# Side-chain replacements in a minibinder against a Bacillales bis(5'-nucleosyl)-tetraphosphatase

The binder covered a mixed surface on the symmetrical bis(5'-nucleosyl)-tetraphosphatase from Bacillales. A helical face bearing valine, leucine and threonine lay beside a loop containing phenylalanine and proline, with charged residues, many of them lysines and arginines, around both. The binder, a 63-residue helical protein, laid its second helix across this surface, supported by its third helix and the loop between them.

Target sequence, possibly one domain of the enzyme: MNWLENREALLERVRAQMHEKRYRHTLGVAESARQLAVQYGEDPDKAELAGFLHDYCKCWPVDVMRDILIRHDLPEDLLSGEKELWHAFAGAIVIQTEMNITDPGIIQAVRYHTTGRPGMTLLEKIVCVADYIEPNRDFPGVKKIRKLAEQDLNQALVTAIGGTIQVLIEKKKTVYPLTLLAYNDLVSGLDA

Starting binder: MSELQEAFEEMDFDDLLQAFAQFRYVVESDDGSGDSDFSPEDLREFRELFREFLQEDDGEDDQ

Computed backbone of the complex, before any changes:
């Protein structure tokens, strides 16, 4: 099914997966992703769809997500690590199997939107940034990150991911290796 | 109970992490242009919430 030609059905499916505030966040991410795509030269419809789908499994039971990850041979360091990372990887699987999403760009944007990865595509960067800055975020700092994202997407990502790593270190929680690799890759590219 | 505290009580770990990641850079580099909507009292409350978040034991993840 072409979900963009069946927007009402898409949104009904997405709303059914999550509570109201998560759904409002999801709509905000889709809107921000569309706007960033227009600005940075990505397909806005693709970015919006990726935004609608990015948290598809966020509110799913933890045991259901774990079983999906095991069935698809996701690595043990993910399975034994922070459960908060699971929804992105599980969501990337579920949108393929249950919603027939075949576009690799959308699948990868969902898969890596929480951790990042080295060599992120423009679409992946857009969805990741949109998650930080979407219109329903209303706390100190968000306006500054929004302004940065309008000027330099890579700098916005370095700032956001860097801050996340710093908070994790201060809280004495592990930083998943892929997130560190994503940060290093982004920093290396700032002067390119 | 403030509106900020109520909003934070509804946020999960990932949302709190993103909020505090952004706060850390703004507080240290504040030039007043991006955060005029938050009073000094709000910023002090946000900082206290951040300290509480850093000190909480999150090994007991609620599912």
């Amino acid at each position: 099914m072409n979900w963009l030609e069946n927007r009402e059905a898409l949104l009904e499916r997405v709303r059914a997966q999550m509570h109201e505030k998560r759904y409002r966040h999801t709509l905000g991410v889709a809107e921000s992703a569309r706007q960033l795509a227009v600005q940075y030269g990505e397909d806005p419809d693709k970015a919006e769809l990726a935004g609608f789908l990015h948290d598809y499994c966020k509110c799913w039971p933890v045991d259901v997500m774990r079983d999906i990850l095991i069935r698809h041979d996701l690595p043990e360091d993910l399975l034994s690590g922070e459960k908060e990372l699971w929804h992105a990887f599980a969501g990337a699987i579920v949108i393929q199997t249950e919603m027939n999403i075949t576009d690799p760009g959308i699948i990868q944007a969902v898969r890596y939107h929480t951790t990042g990865r080295p060599g992120m595509t423009l679409l992946e960067k857009i969805v990741c940034v949109a998650d930080y800055i979407e219109p329903n975020r209303d706390f100190p700092g968000v306006k500054k990150i929004r302004k940065l994202a309008e000027q330099d997407l890579n700098q916005a990502l370095v700032t956001a991911i860097g801050g996340t790593i710093q908070v994790l270190i201060e809280k004495k929680k592990t930083v998943y290796p892929l997130t560190l690799l994503a940060y290093n890759d982004l920093v290396s590219g700032l002067d390119a | 109970m403030s509106e900020l505290q109520e909003a934070f009580e509804e946020m999960d770990f990932d949302d709190l992490l993103q909020a505090f990641a952004q706060f850390r850079y703004v507080v240290e580099s504040d030039d007043g242009s991006g955060d005029s909507d938050f009073s000094p009292e709000d910023l002090r409350e946000f900082r206290e919430l951040f300290r509480e978040f850093l000190q909480e034991d999150d090994g007991e993840d609620d599912q």

All structures and effects on binding came from a model that predicts complexes and assesses their interfaces, so nothing here was measured. Each candidate was built on the running best and compared with it, and replacements always refer to binder residues.

## Phe13His

This replacement was predicted to diminish binding. Near the beginning of the second helix, the binder's Phe13 had rested against the target's Glu84, Lys171 and Lys173. Histidine only grazed the first two and lost the third. The smaller, more polar ring was probably a poorer partner for the hydrocarbon stems of those side chains.

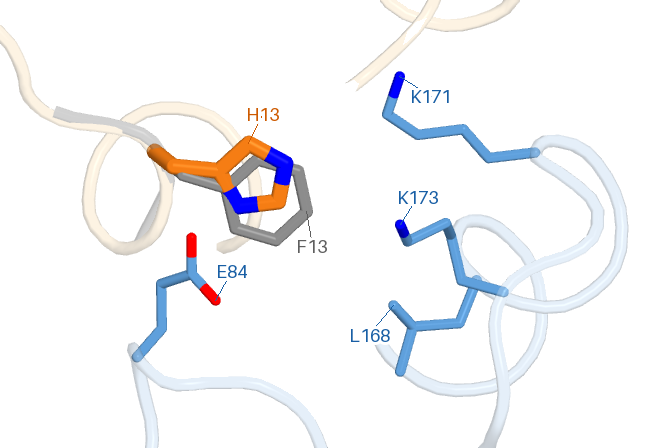
Phe13His beside target Glu84, Leu168, Lys171 and Lys173, with the old side chain gray, the new one orange and the target's residues blue. Each close-up shows one of several predicted models, with close polar atoms joined by dashes; some don't hold up in repeat predictions, and the text doesn't count them.

## Asp35Glu/Leu54Trp

The model judged this candidate far less likely to bind and could not place it reliably. The binder's loop residue Asp35 had hydrogen-bonded to the backbone of target Gly141, while Leu54, in the third helix, had leaned on target Glu170 and Lys171. A longer acid or a bulky indole might have upset either fit, but their effects could not be separated.

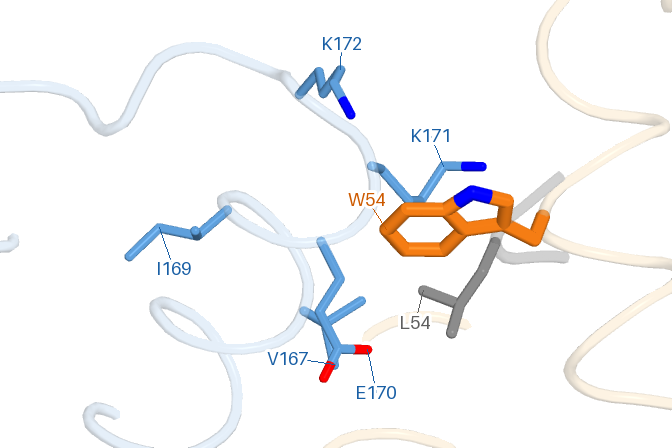
Leu54Trp with target Val167, Ile169, Glu170, Lys171 and Lys172.

## Asp37Glu/Leu54Asp

Predicted binding fell sharply with this pair, which also left the pose uncertain. The binder's loop residue Asp37 had formed a salt bridge with target Lys143, and glutamate preserved that charge. Aspartate at 54, however, put an acid where leucine had touched target Glu170. That seemed the likelier cause, although neither replacement was tested alone.

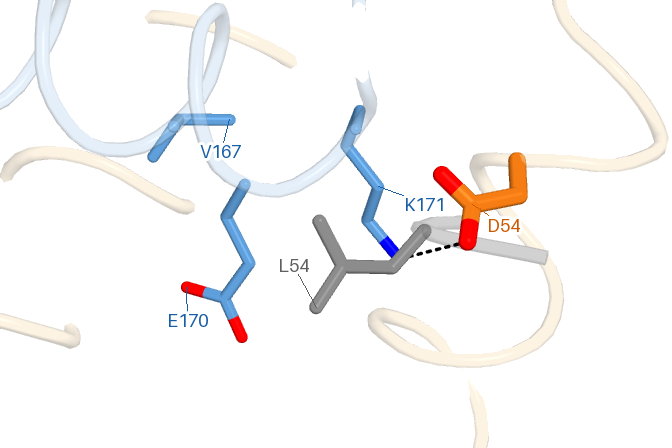
Leu54Asp with target Val167, Glu170 and Lys171.

## Glu10Asp/Phe20Tyr

Together these made the binder less likely to bind, by the model. Glu10, in the first helix, had lain against target Lys21, which the shorter aspartate scarcely reached. Position 20, in the second helix, only brushed target Val167 with either ring. Lost reach was a plausible explanation, though the added hydroxyl could also have contributed.

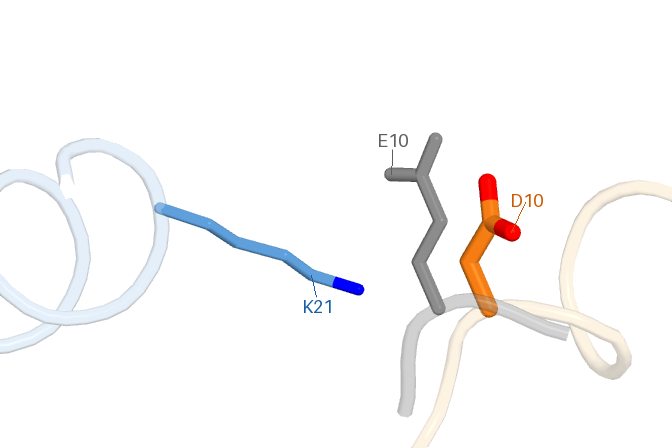
Glu10Asp beside target Lys21.

## Ala19Leu

Predicted binding was essentially unchanged. Both alanine and leucine at this second-helix position met target Phe139. With leucine, the binder's Tyr25 gained contact with target Ile145, but its Phe23, Phe38 and Leu43 each lost some packing against the target's Phe139–Pro140 loop. The added bulk seemed to redistribute contact without improving it, and Ala19 stayed.

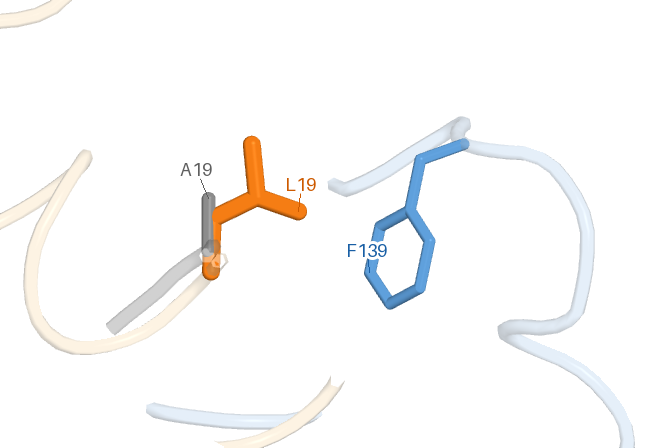
Ala19Leu beside target Phe139.

## Gln18Tyr/Phe20Gly

This combination was expected to diminish binding. From the second helix, Gln18 had hydrogen-bonded to target Asp131 and Arg137. Tyrosine kept the bond to Asp131 and the packing on target Tyr132, but merely lay against Arg137. The binder's Ala21 and Phe53 also lost contact with target Thr164 and Val167, respectively. Either the missing hydrogen bond or a helix loosened by glycine could have accounted for the decline.

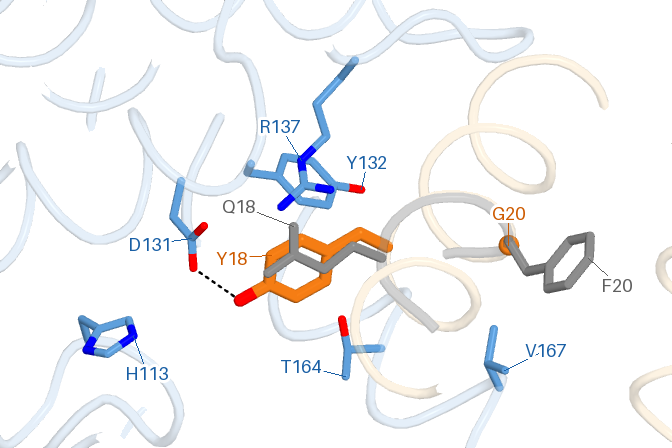
Gln18Tyr/Phe20Gly with target His113, Asp131, Tyr132, Arg137, Thr164 and Val167.

## Phe53Glu

On its own, this replacement made the binder much less likely to bind, by the model, and no dependable pose emerged. Phe53, in the third helix, had covered target Val167 and Lys171, while its backbone hydrogen-bonded to that lysine. Glutamate might in principle have paired with the lysine, but the result suggested that this patch needed nonpolar cover more than a complementary charge.

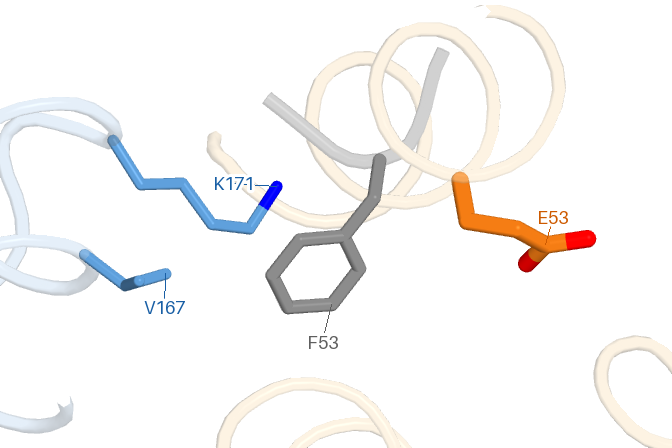
Phe53Glu laid onto the earlier design's pose, with target Val167 and Lys171.

## Asp14Leu/Val26Leu/Phe38Tyr

These replacements were predicted to boost binding, and the candidate became the running best. Early in the second helix, Asp14 had formed a salt bridge with target Lys58 while sitting against target Glu84. Leucine gave up the bridge, kept the Glu84 contact and reached target Thr114, possibly relieving repulsion between the acids.

Farther along that helix, Leu26 added target Pro140 to the Gly141 and Lys144 contacts that valine had made. In the binder's loop, Tyr38 retained the packing on target Phe139 and Pro140 and added hydrogen bonds to target Asp138 and the nearby backbone. This candidate alone could not show which replacement mattered.

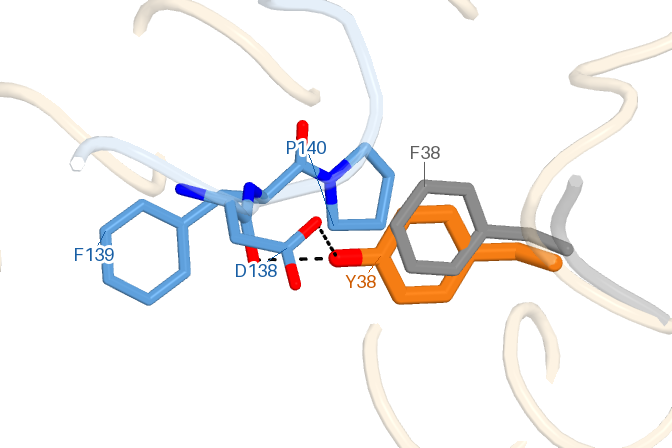
Phe38Tyr with target Asp138, Phe139 and Pro140.

## Phe13Asn/Asp30Ala

A large drop in predicted binding followed. In the running best, Phe13 touched target Glu84, Leu168, Lys171 and Lys173. Asparagine hydrogen-bonded to Glu84 but abandoned the others. Asp30, just beyond the second helix, had only skimmed target Lys144, and alanine made no lasting contact. Given the histidine result, losing the phenyl ring probably did much of the damage, although the binder's Ser29 also lost a backbone hydrogen bond to Lys144.

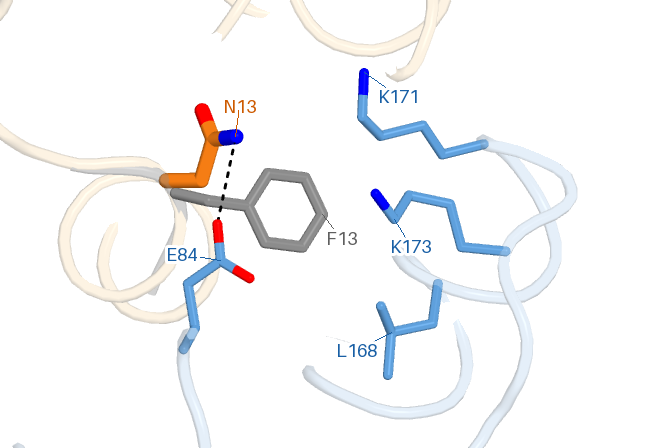
Phe13Asn with target Glu84, Leu168, Lys171 and Lys173.

## Gln22Ala

Alanine here made the binder more likely to bind, by the model, and was carried forward. Midway along the second helix, Gln22 had hydrogen-bonded through its side chain to the backbone of target Tyr132 and touched target Gly141 and Val142. Alanine lost that bond and the Val142 contact, kept its own backbone bond to Tyr132, and gained contact with target Phe139.

Elsewhere, the binder's Gln18 gained a backbone hydrogen bond to Tyr132, Phe20 settled on target Val167, and Tyr25 reached target Leu148. Some other contacts were lost, but the smaller side chain apparently let the helix seat better.

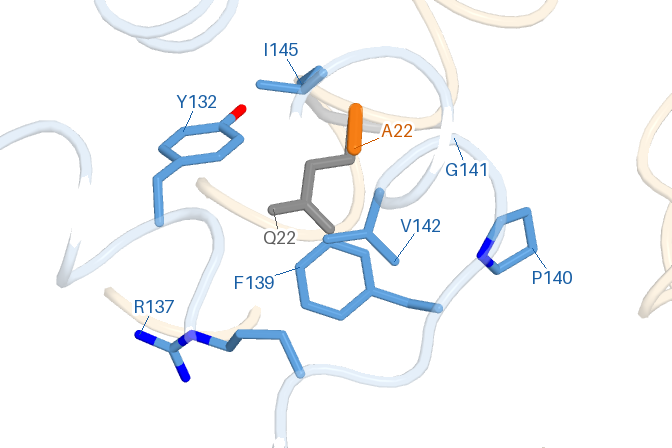
Gln22Ala with target Tyr132, Arg137, Phe139, Pro140, Gly141, Val142 and Ile145.

## Leu14Gln/Tyr25His/Asp37Ser

This candidate was far less likely to bind, by the model, and its placement was unreliable. The binder's Leu14 had packed against target Glu84 and Thr114, and its Asp37 had paired with target Lys143. Tyr25, in the second helix, had spanned target Lys144, Ile145, Leu148 and Thr159. The replacements reduced nonpolar surface and removed a charge at once, so none could be singled out.

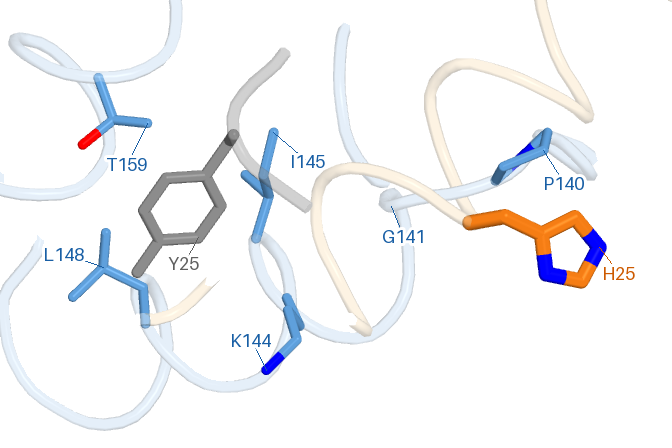
Tyr25His laid onto the earlier design's pose, with target Pro140, Gly141, Lys144, Ile145, Leu148 and Thr159.

## Tyr25His/Tyr38Phe

The pair was predicted to diminish binding severely, again without a trustworthy pose. Phenylalanine at 38 removed the hydroxyl that bonded to the target's loop around Asp138, but the starting binder had docked with that same residue. Suspicion therefore fell on histidine at 25, which offered less ring surface to target Ile145 and Leu148.

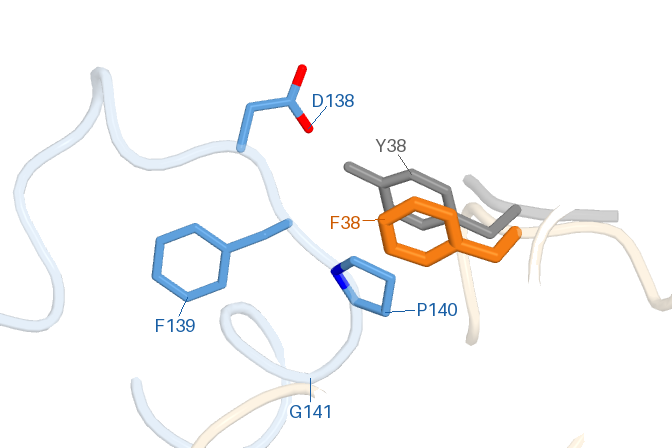
Tyr38Phe laid onto the earlier design's pose, with target Asp138, Phe139, Pro140 and Gly141.

## Ala19Leu/Phe46Tyr

The model found this candidate about as likely to bind as the running best, and it was not kept. Leu19 again met target Phe139. In the third helix, tyrosine at 46 rested on target Pro140 as phenylalanine had, with no new hydrogen bond to the target. The binder's Phe23 regained packing on Pro140 while Tyr25 lost target Leu148, a seemingly even trade.

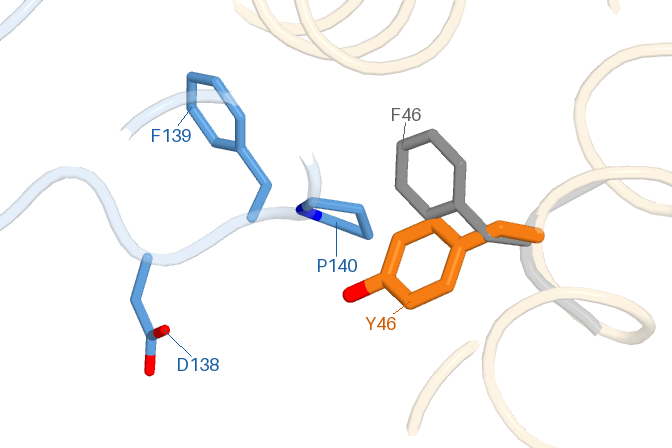
Phe46Tyr with target Asp138, Phe139 and Pro140.

## Asp15Glu/Phe50Tyr

A boost in predicted binding made this candidate the running best. In the second helix, Glu15 preserved the salt bridges that aspartate had made with target Arg22 and Arg137, perhaps reaching them more comfortably. In the third, Tyr50 kept its ring on target Val167 and added a hydrogen bond to target Glu170. Both retained existing contacts, and the credit could not be divided between them.

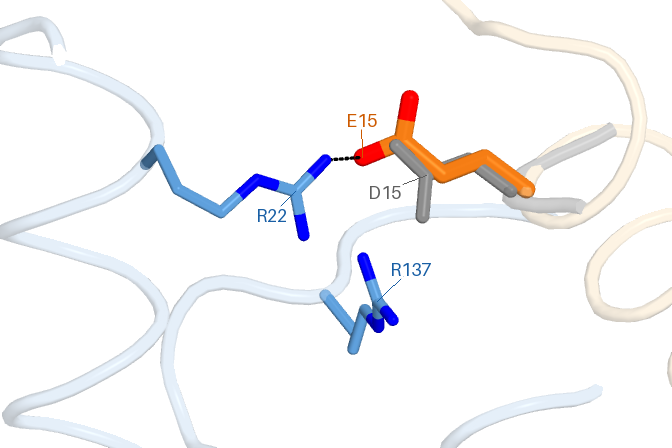
Asp15Glu with target Arg22 and Arg137.

## Tyr38Phe

Tested alone, this reversion made no appreciable difference to predicted binding, and Tyr38 stayed. Phenylalanine lost the hydrogen bonds but still packed against target Asp138, Phe139 and Pro140, so the hydroxyl appeared dispensable. That pointed to Leu14 or Leu26 as the source of the earlier joint gain, and strengthened the case that histidine had caused the loss in Tyr25His/Tyr38Phe.

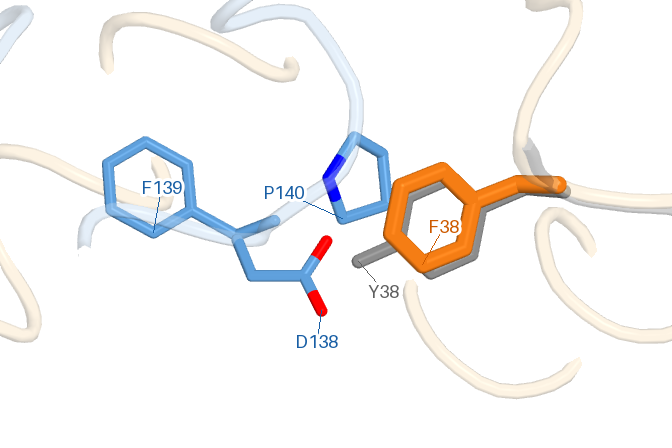
Tyr38Phe with target Asp138, Phe139 and Pro140.

## Tyr25Asp/Asp62Asn

With these replacements the binder was less likely to bind, by the model. Asp25 formed a salt bridge with target Lys144 and still touched target Thr159, but gave up target Ile145 and Leu148. The binder's Gln18 and Arg24 also lost hydrogen bonds to target Asp131 and Gln166, respectively. Position 62, in the tail, had no persistent target contact in either form. The new salt bridge therefore seemed an inadequate substitute for the ring's packing.

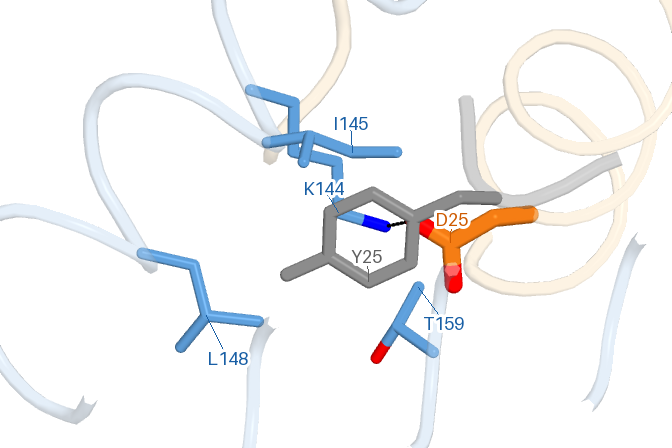
Tyr25Asp with target Lys144, Ile145, Leu148 and Thr159.

## The resulting design and the target's preferences

The overall best carried Asp14Leu/Asp15Glu/Gln22Ala/Val26Leu/Phe38Tyr/Phe50Tyr. By the model, it was far more likely to bind than the starting design, and its interface was predicted with confidence.

Final binder: MSELQEAFEEMDFLELLQAFAAFRYLVESDDGSGDSDYSPEDLREFRELYREFLQEDDGEDDQ

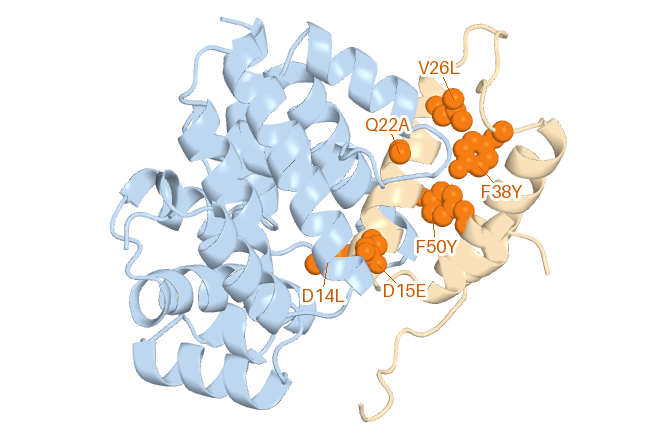
The whole final complex, with the target pale blue, the binder pale orange and the side chains that differ from the start as orange spheres.

The predictions favored large aromatic side chains at three binder positions: Phe13 against target Leu168 and the neighboring lysines, Tyr25 over target Ile145 and Leu148, and Phe53 on target Val167 and Lys171. They also favored a small residue, alanine, at 22, close to target Tyr132 and Gly141. Either phenylalanine or tyrosine served at 38 and 46 against the target's loop, and extra bulk at 19 brought no benefit.

Other preferences rested on combined replacements and were less certain. These included leucines at binder positions 14, 26 and 54, Gln18 bonding to target Asp131 and Arg137, Glu15 between the target's arginines, and Tyr50 reaching target Glu170. Above all, the predictions argued against trading the three main rings for smaller polar or acidic side chains, even where a target lysine offered a salt bridge.